A binder for this target has to solve a mixed problem. The site lies mostly on strands, where greasy side chains sit among lysines, arginines and acidic residues. Oily groups need cover, and charges need partners of the opposite sign.

The target is YwpF protein from Bacillaceae: MKTFRLISLEIVEENGLKHIELVDGLIINKEDDQNTWLIEVYTTPTNFEFFEKALQSQQEFIVRAVISKEDNDPVSFHIKARSVRKLETNISIMLQGTLKRTSRKNYAELLLKDLMDKGFSGDTLLNEFKEKLKNKPYLTPPSNTSTFSEGSVGM
The starting design is an 87-residue minibinder: DDEYEDFEVDEEEFKEAVEEIVEELGIDPEDVDEEVYLRVYLVYYRYRGGKGTADSVDEFVEKFVKEYGDVKDVEDLLESLLEWLEQ

A model of the two together, with the target as the first chain:
């Protein structure tokens, strides 16, 4: 198994990116035949309801993770919540899934929205967009894959 | 993922360490599931890789059992592992 520091985590939502505040975090490549990745998230109690509902519904979602160093480009994963535990001060969440290849189109749309939300405009927006798109495309969900898991799985 | 590798552990060596901790604490090994193994691994990673002074798996086992020697079952073990990470 190879373990890395989780620097930041964002959930890909229909209307943009949801930033998850990290107290701490780790990411594990199990290096198994299923290419399983585990993401441990220590976060504030404000995230409990979201992840508890995701666990109970077996909701699948895409996350963007910055790994090891703050200036690394985000990497996308297709994951589900595996466990959610309350502690005295914080909560600990275990996510499980696989590395997600991102289509360039979906990544480009998310990146553009993120830069606009951060206040980039005009030529500055264009230059930053070109630079980030050129350096490392990220995995994002296909636009046709919505909250399908809530309605499709009879387990 | 190799480019940003932070820490690597031999899985068999680590599994033996978890088995030793469980034995030293008198915990029923049948109660130890994958979540317990993963939680011990995450504590070991943080302890050896960044916050601890253990130089080997054996040293980690000795320090953990010394500090948490009164833990008696899997639920106490999991709670202690998670609380240790908060300190």
């Amino acid at each position: 198994m190879k373990t890395f520091r989780l620097i930041s985590l964002e959930i890909v939502e229909e209307n943009g990116l949801k930033h998850i505040e990290l107290v701490d975090g780790l990411i594990i490549n199990k290096e198994d035949d299923q290419n399983t990745w585990l993401i441990e998230v220590y976060t504030t109690p404000t995230n409990f309801e979201f992840f508890e509902k995701a666990l109970q519904s077996q909701q699948e979602f895409i996350v963007r993770a910055v790994i090891s160093k703050e200036d690394n480009d985000p990497v996308s994963f297709h994951i589900k919540a595996r466990s959610v535990r309350k502690l005295e001060t914080n909560i600990s969440i275990m996510l499980q899934g696989t590395l997600k290849r991102t289509s360039r189109k979906n990544y480009a749309e998310l990146l553009l929205k993120d830069l606009m939300d951060k206040g980039f405009s005009g030529d500055t927006l264009l230059n930053e967009f070109k630079e980030k798109l050129k350096n490392k495309p990220y995995l994002t969900p296909p636009s046709n894959t919505s909250t399908f898991s809530e309605g499709s799985v009879g387990m | 993922d190799d480019e940003y590798e932070d820490f690597e552990v031999d899985e068999e060596e680590f599994k033996e360490a978890v088995e030793e901790i469980v034995e030293e604490l008198g915990i029923d090994p049948e109660d130890v599931d994958e979540e317990v193994y993963l939680r011990v691994y995450l504590v070991y990673y943080r302890y050896r890789g960044g916050k601890g002074t253990a130089d080997s798996v054996d040293e980690f086992v000795e320090k953990f059992v010394k500090e948490y020697g009164d833990v008696k079952d899997v639920e106490d073990l999991l709670e202690s592992l998670l609380e240790w990470l908060e300190q």

Everything here is computed, not measured: the structures are models, and each verdict on binding rests on how a structure prediction model scored the interface. Each step is compared with the current lead, which at first is the starting design.

## Step 1: positions 6, 11 and 42

Could you give me your verdict on leucine in place of Asp6, tyrosine in place of Glu11 and lysine in place of Leu42: a help, a hindrance, or neither for binding the target?

Result: A hindrance, by prediction, and a large one. Leu42, on the binder's helix 2, packs on the target's Leu26, Ile28 and Glu40; Asp6 and Glu11 touch nothing steadily. The variant gets no pose the model trusts, so its new contacts can't be read. A charged lysine probably suits the oily patch poorly, but three changes came together. The lead stays.

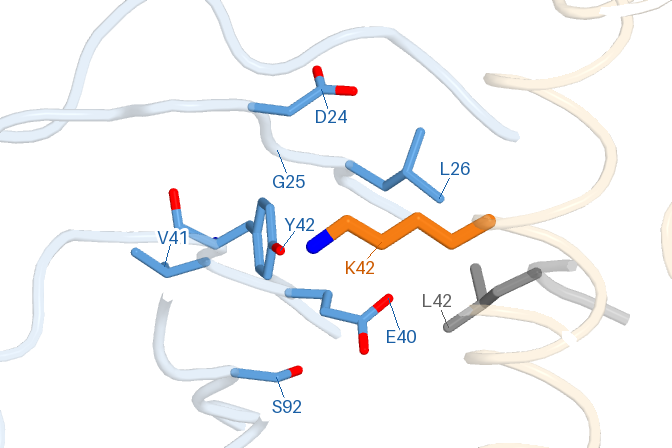
Lysine in place of the binder's Leu42, with the old side chain gray, the new one orange and target residues including Leu26 and Glu40 blue. The close-ups each come from a single predicted structure, whose polar contacts are dashed; the description keeps to bonds found in a majority of the models.

## Step 2: positions 35 and 42

Do aspartate in place of Glu35 and glutamate in place of Leu42 leave the target bound more firmly than the current lead does?

Result: No, less firmly, the model predicts. On helix 2, Glu35 pairs with the target's Arg85, while Asp35 pairs with Arg82 instead. Glu42 still packs on the target's Leu26 and Glu40 but loses Ile28. It also brings a negative charge close to Glu40, a likely source of repulsion. The lead is unchanged.

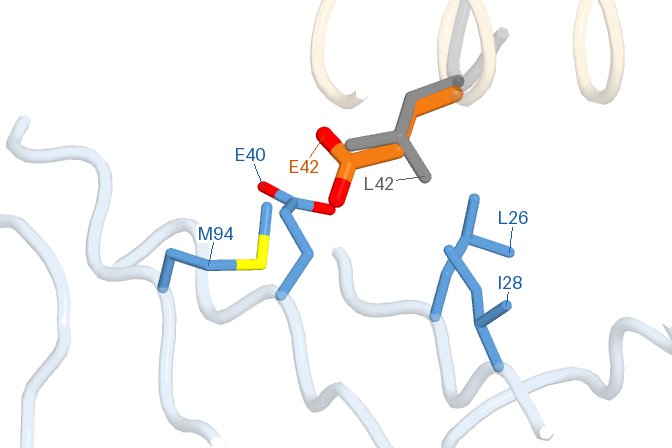
Glutamate in place of the binder's Leu42, near the target's Leu26, Ile28, Glu40 and Met94.

## Step 3: positions 41 and 78

Is it true, as my colleague thinks, that the variant with phenylalanine in place of Tyr41 and lysine in place of Leu78 binds the target more poorly than the current lead?

Result: Yes, your colleague is right, and the predicted loss is large. Tyr41, on helix 2, packs on the target's Met1, Thr3 and Ile28 and hydrogen-bonds to Thr3. Leu78, on helix 4, only grazes Arg85. The new pose is too uncertain to interpret. Phenylalanine has no hydroxyl to keep that hydrogen bond, but the two changes can't be separated. The lead holds.

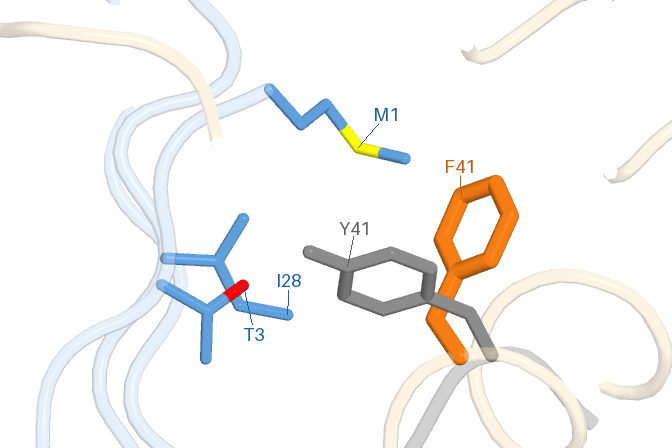
Phenylalanine in place of the binder's Tyr41, laid onto the earlier design's pose, with the target's Met1, Thr3 and Ile28.

## Step 4: positions 6 and 41

Tell me whether glutamine in place of Asp6, together with phenylalanine in place of Tyr41, affects how the binder binds the target.

Result: It seems to: predicted binding weakens. Gln6 gains packing on the target's Phe4, and the binder's Glu3 now packs on Lys69. Phe41 keeps the contacts with Met1, Thr3 and Ile28 but gives up the hydrogen bond to Thr3. That missing polar contact may outweigh the gains. The lead stays put.

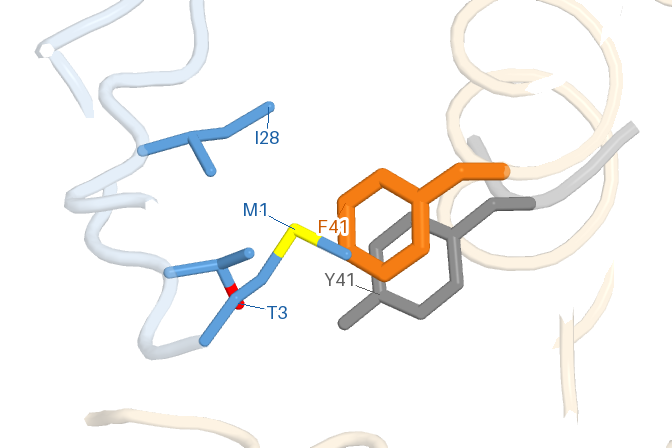
Phenylalanine in place of the binder's Tyr41, beside the target's Met1, Thr3 and Ile28.

## Step 5: positions 2 and 34

Does the variant with alanine in place of Asp2 and arginine in place of Glu34 represent an improvement in binding to the target?

Result: No, a large predicted regression. Glu34, on helix 2, forms salt bridges with the target's Lys30 and Arg82; Asp2, in a loop, has no steady contact. The model settles on no reliable pose for the variant. Arginine would probably put a positive charge where the target is already positive. The lead remains.

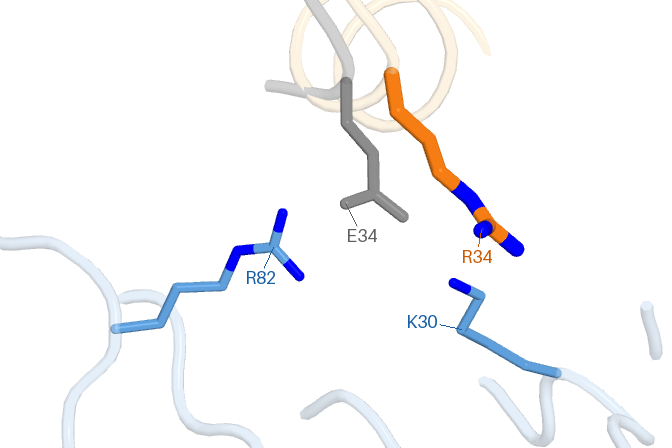
Arginine in place of the binder's Glu34, laid onto the earlier design's pose, with the target's Lys30 and Arg82.

## Step 6: positions 38 and 78

Compare the variant carrying methionine in place of Leu38 and lysine in place of Leu78 with the current lead: which binds the target more tightly?

Result: The current lead, by prediction. The binder's Leu38 packs on the target's own Leu38, and its Leu78 lightly touches Arg85. With no dependable pose, the contacts don't explain the loss. Methionine is still nonpolar, so Lys78 near the like-charged Arg85 is one possible cause. The lead is kept.

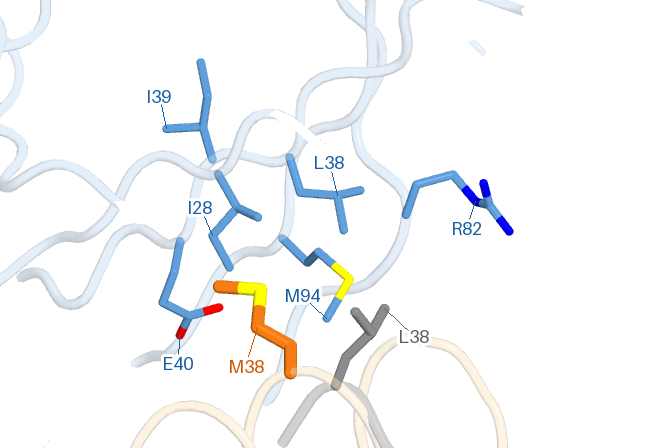
Methionine in place of the binder's Leu38, near target residues including Leu38, Arg82 and Met94.

## Step 7: positions 5 and 9

What is your verdict on aspartate in place of Glu5 and isoleucine in place of Val9: a help, a hindrance, or neither?

Result: A help, the model predicts. Glu5 has no steady contact, while Asp5 grazes the target's Thr3 and Ser68. Val9, on strand 1, only brushes Met1; Ile9 packs on it and shares a backbone-to-backbone hydrogen bond. Elsewhere, Asp6 now packs on Phe4 and Glu86 hydrogen-bonds to Thr89. Isoleucine's extra bulk may help cover Met1. This variant becomes the current lead.

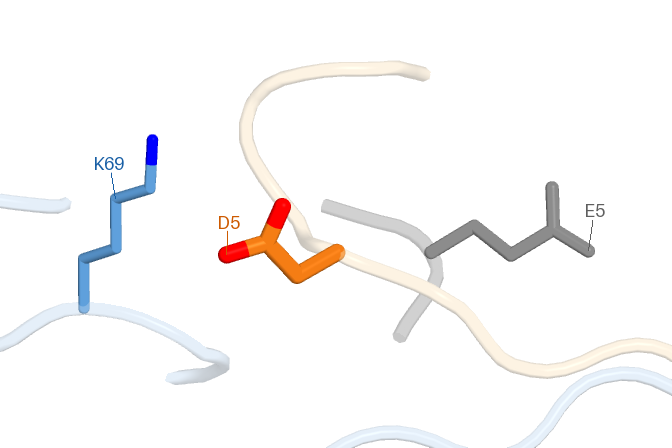
Aspartate in place of the binder's Glu5, with the old binder laid onto the new pose and the target's Lys69 shown.

## Step 8: positions 10, 42 and 67

I'm curious whether serine in place of Asp10, phenylalanine in place of Leu42 and lysine in place of Glu67 leave the target bound more firmly than the current lead does.

Result: No, far less firmly, by prediction. Phe42 touches the target's Asp24, Gly25, Leu26, Glu40 and Tyr42 but loses Ile28. Positions 10 and 67 make no steady contact before or after. The pose shifts, and the binder's Arg46 loses its salt bridge with Glu40 and its packing on Leu26. Glu75 gains a salt bridge with Arg85. The lost charge pairing at Arg46 may matter most. The lead is unchanged.

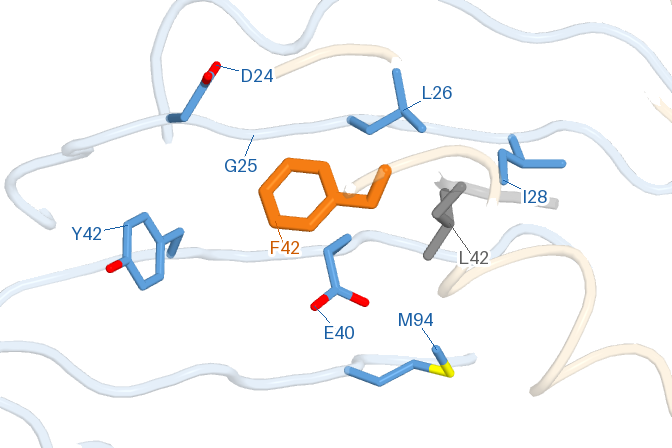
Phenylalanine in place of the binder's Leu42, near target residues including Leu26, Ile28, Glu40 and Tyr42.

## Step 9: positions 11, 42 and 86

Does methionine in place of Glu11, with asparagine in place of Leu42 and aspartate in place of Glu86, make the binder bind more poorly, as my colleague thinks?

Result: Yes, your colleague is right, and the predicted drop is large. Met11 gains packing on the target's Met1, but Asn42 keeps only Leu26. Glu86, on helix 4, hydrogen-bonds to Tyr42 and Thr89 and packs on Leu87; Asp86 has no steady contact. Aspartate's shorter side chain may not reach. Contacts from Tyr4, Asp6 and Phe7 also disappear, so no single change takes the blame. The lead holds.

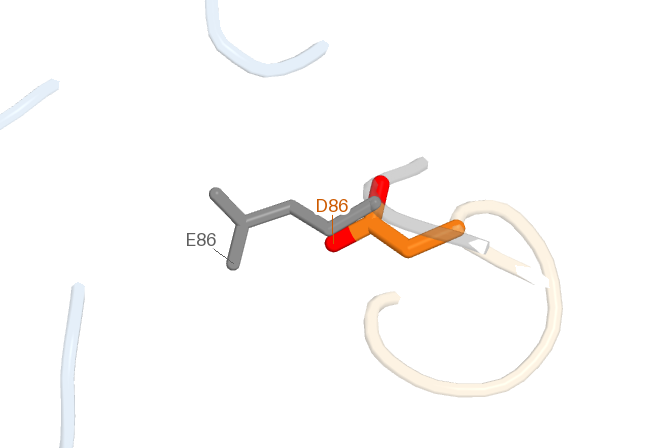
Aspartate in place of the binder's Glu86, with the old binder laid onto the new pose and no target residue close enough to be drawn.

## Step 10: positions 37, 46 and 82

Tell me whether phenylalanine in place of Tyr37, histidine in place of Arg46 and arginine in place of Leu82 affect how the binder binds the target.

Result: They seem to: predicted binding weakens greatly. Tyr37 packs on the target's Met1. Arg46 bridges Asp24 and Glu40 and packs on Leu26, while Leu82, on helix 4, packs on Arg85 and Leu87. The variant's pose is too doubtful to read. An arginine at binder position 82 would probably be repelled by the target's Arg85. The lead stays.

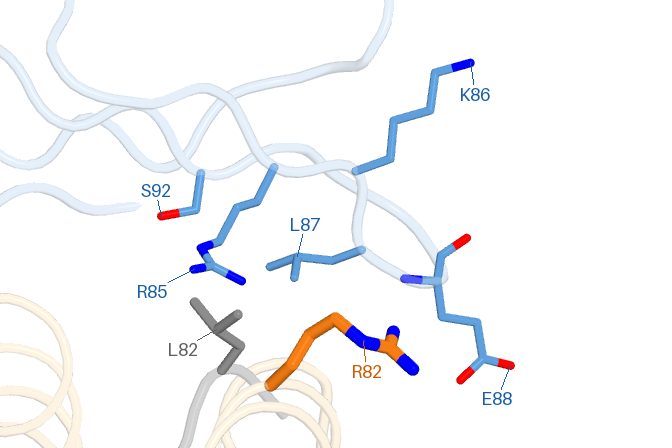
Arginine in place of the binder's Leu82, near target residues including Arg85, Leu87 and Glu88.

## Step 11: positions 2, 6 and 85

Do asparagine in place of Asp2, methionine in place of Asp6 and isoleucine in place of Leu85 represent an improvement in binding to the target?

Result: Yes, a predicted improvement. Asn2 packs on the target's Asn72 and its side chain hydrogen-bonds to the backbone of Asp73. Met6 packs on Lys2 as well as Phe4, and Glu3 gains a salt bridge with Lys69. Against that, Ile85 loses Leu85's packing on Tyr42 and Leu87, and Leu42 loses Ile28. Nonpolar methionine plausibly suits Phe4 better than aspartate. This variant is the new current lead.

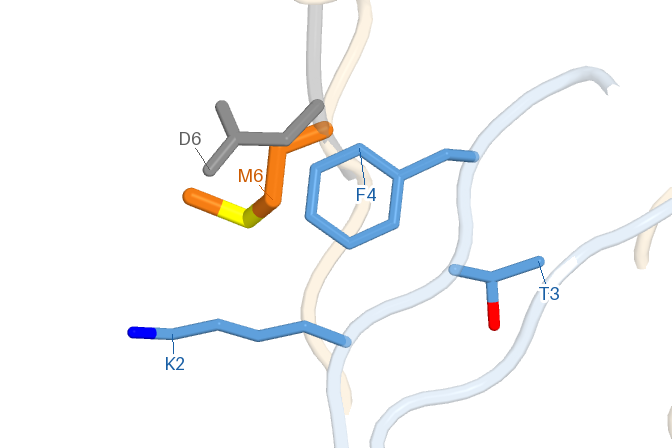
Methionine in place of the binder's Asp6, beside the target's Lys2, Thr3 and Phe4.

## Step 12: positions 1, 4 and 41

Compare the variant with glutamine in place of Asp1, phenylalanine in place of Tyr4 and lysine in place of Tyr41 with the current lead: which binds more tightly?

Result: The current lead, by a wide predicted margin. Gln1 grazes the target's Asn72 just as Asp1 does. At binder position 4, phenylalanine keeps the target's Phe4 and Ile67 but loses Ser68 and Phe148. Lys41 retains only Met1, losing Thr3 and Ile28, and Ile9's backbone bond to Met1 goes too. Lysine lacks the aromatic ring that covers this patch, a likely part of the loss. The lead remains.

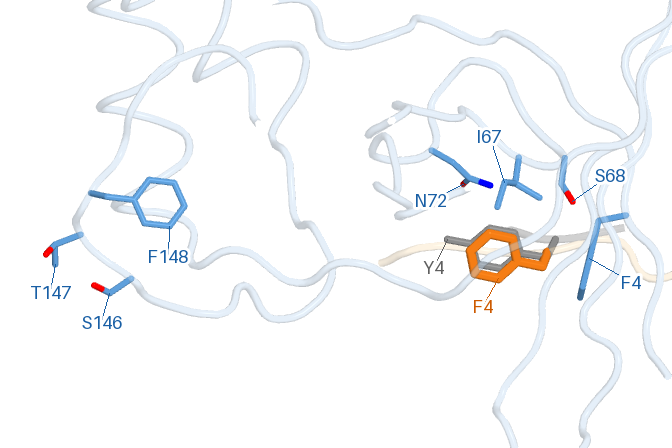
Phenylalanine in place of the binder's Tyr4, near target residues including Phe4, Ile67, Ser68 and Phe148.

## Step 13: positions 7 and 75

Would you call histidine in place of Phe7 and leucine in place of Glu75 a help, a hindrance, or neither for binding the target?

Result: A hindrance, and a large one, by prediction. Phe7, on strand 1, meets the target's Thr3 through a backbone-to-backbone hydrogen bond; Glu75 has no steady contact. The model commits to no pose, and since Phe7's listed contact doesn't involve its side chain, the contacts leave the result unexplained. The lead is kept.

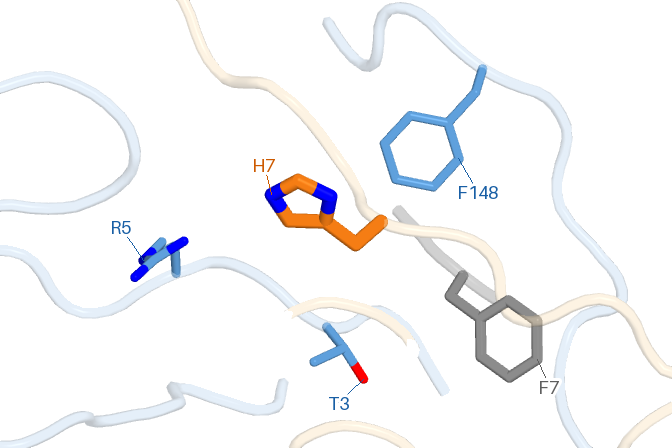
Histidine in place of the binder's Phe7, near the target's Thr3, Arg5 and Phe148.

## Step 14: positions 2 and 42

Do tyrosine in place of Asn2 and tryptophan in place of Leu42 leave the target bound more firmly than the current lead does?

Result: No, much less firmly, the model predicts. Tyr2 still packs on the target's Asn72 and finds a hydrogen bond to Asp73. Trp42 packs on Asp24, Gly25 and Leu26 but drops Glu40. Ile9 loses Met1, and Glu11 loses its salt bridge with Lys30. Tryptophan's bulk may disturb the fit, though Tyr2 is also large. The lead is unchanged.

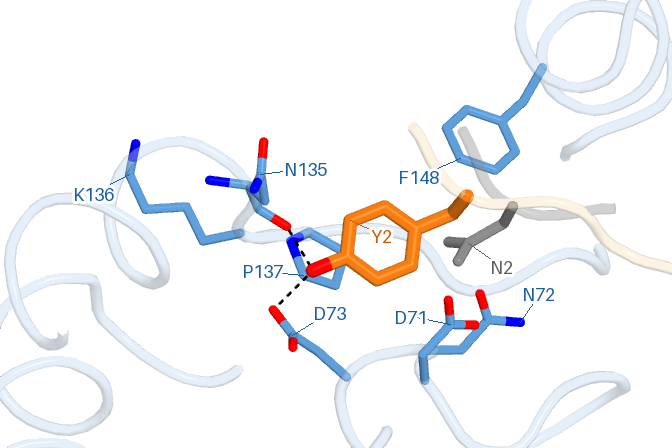
Tyrosine in place of the binder's Asn2, near target residues including Asn72, Asp73 and Pro137.

## Step 15: positions 38, 45 and 46

My colleague thinks that alanine in place of Leu38, tryptophan in place of Tyr45 and asparagine in place of Arg46 make the binder bind more poorly. Is it true?

Result: Yes, your colleague is right, with a large predicted loss. Leu38 packs on the target's Leu38, Tyr45 on Thr3 and Leu26, and Arg46 bridges Asp24 and Glu40. The variant has no pose worth reading. Uncharged asparagine can't form those salt bridges, a probable contributor among three changes. The lead holds.

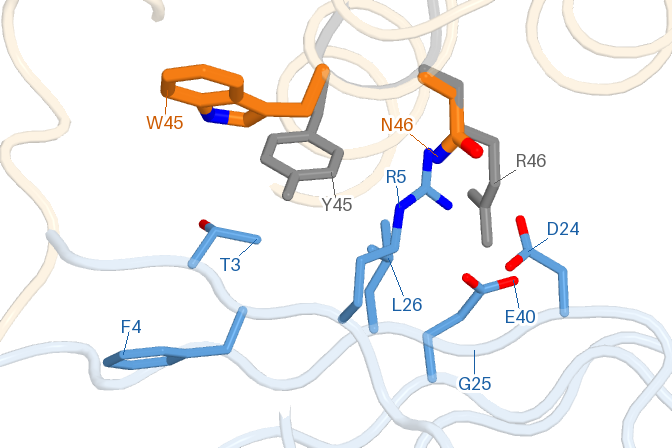
Asparagine in place of the binder's Arg46 and tryptophan in place of its Tyr45, laid onto the earlier design's pose, with target residues including Thr3, Asp24, Leu26 and Glu40.

## Step 16: positions 38 and 42

Tell me whether glutamate in place of Leu38 and phenylalanine in place of Leu42 affect how the binder binds the target.

Result: They seem to: predicted binding improves. Glu38 packs on the target's Leu38 and Met94 and forms a salt bridge with Arg82. Phe42 covers Leu26, Ile28, Leu38, Glu40 and Met94, more than Leu42 does. In exchange, Glu34 loses Arg82 and Arg39 loses its salt bridge with Glu40. A negative side chain facing Arg82 is a plausible gain, but the pair can't be split. This variant becomes the current lead.

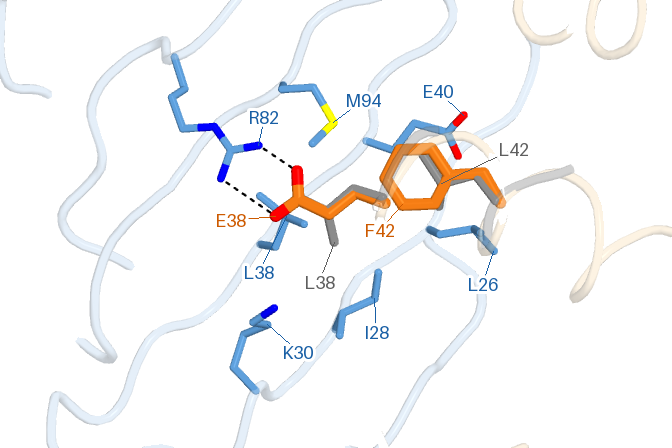
Phenylalanine in place of the binder's Leu42 and glutamate in place of its Leu38, near target residues including Leu26, Leu38, Arg82 and Met94.

## Step 17: positions 6, 42 and 46

Does the variant with proline in place of Met6, tryptophan in place of Phe42 and glutamine in place of Arg46 represent an improvement in binding to the target?

Result: No, a large predicted regression. Pro6 still packs on the target's Lys2 and Phe4. Trp42 reaches Asp24 and Gly25 but gives up Ile28, Leu38 and Met94. Gln46 makes no steady contact; being uncharged, it can't replace Arg46's salt bridges with Asp24 and Glu40, a likely part of the loss. The lead stays.

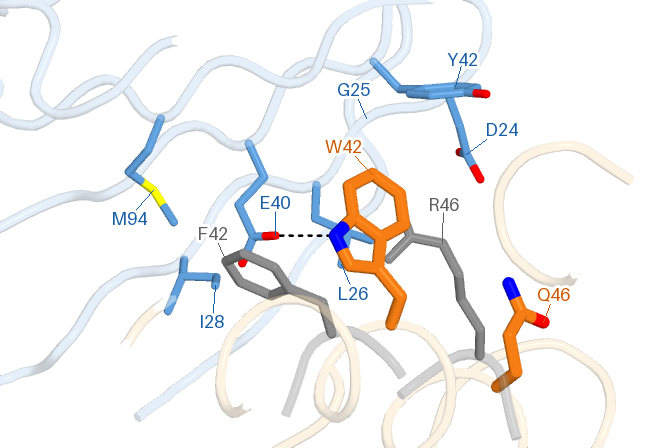
Tryptophan in place of the binder's Phe42 and glutamine in place of its Arg46, near target residues including Asp24, Leu26, Glu40 and Met94.

## The design that leads at the end

Which design is the overall best? The one from step 16, predicted to bind far better than the starting design: DNEYDMFEIDEEEFKEAVEEIVEELGIDPEDVDEEVYERVYFVYYRYRGGKGTADSVDEFVEKFVKEYGDVKDVEDLLESLLEWIEQ

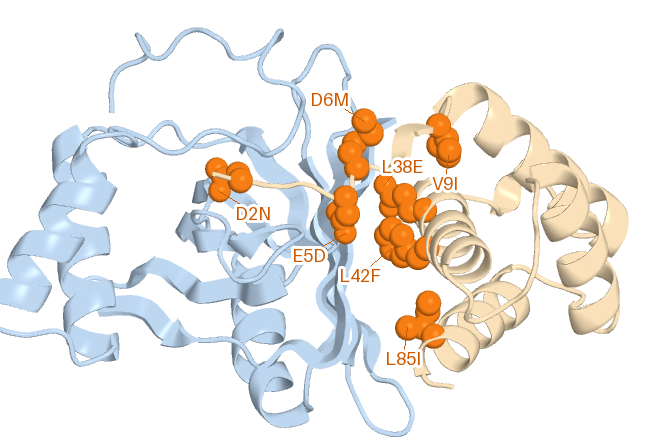
The whole final complex, target pale blue and binder pale orange, with the side chains that differ from the start as orange spheres.

## What this target wants

What do the predictions favor in a binder? Above all, a helix 2 that matches both oil and charge. Position 42 favors a nonpolar side chain over the target's Leu26 and Ile28: lysine, glutamate, asparagine and tryptophan all appear in losing sets. Phenylalanine loses in one set and wins beside Glu38, so its value may depend on its surroundings. Tyr41 looks worth keeping, for its ring and for its hydrogen bond to Thr3.

Charges should oppose the target's. Arg46 faces Asp24 and Glu40, and every replacement tried there comes in a losing set. Glu34, Glu35 and Glu38 answer Lys30, Arg85 and Arg82, so positive side chains there are best avoided.

At the edges, Ile9 covers Met1, Met6 covers Phe4, and Asn2 reaches the backbone of Asp73. On helix 4, the predictions favor a nonpolar Leu82 and a full-length Glu86. Most changes were tried in company, so these remain leanings, not proofs.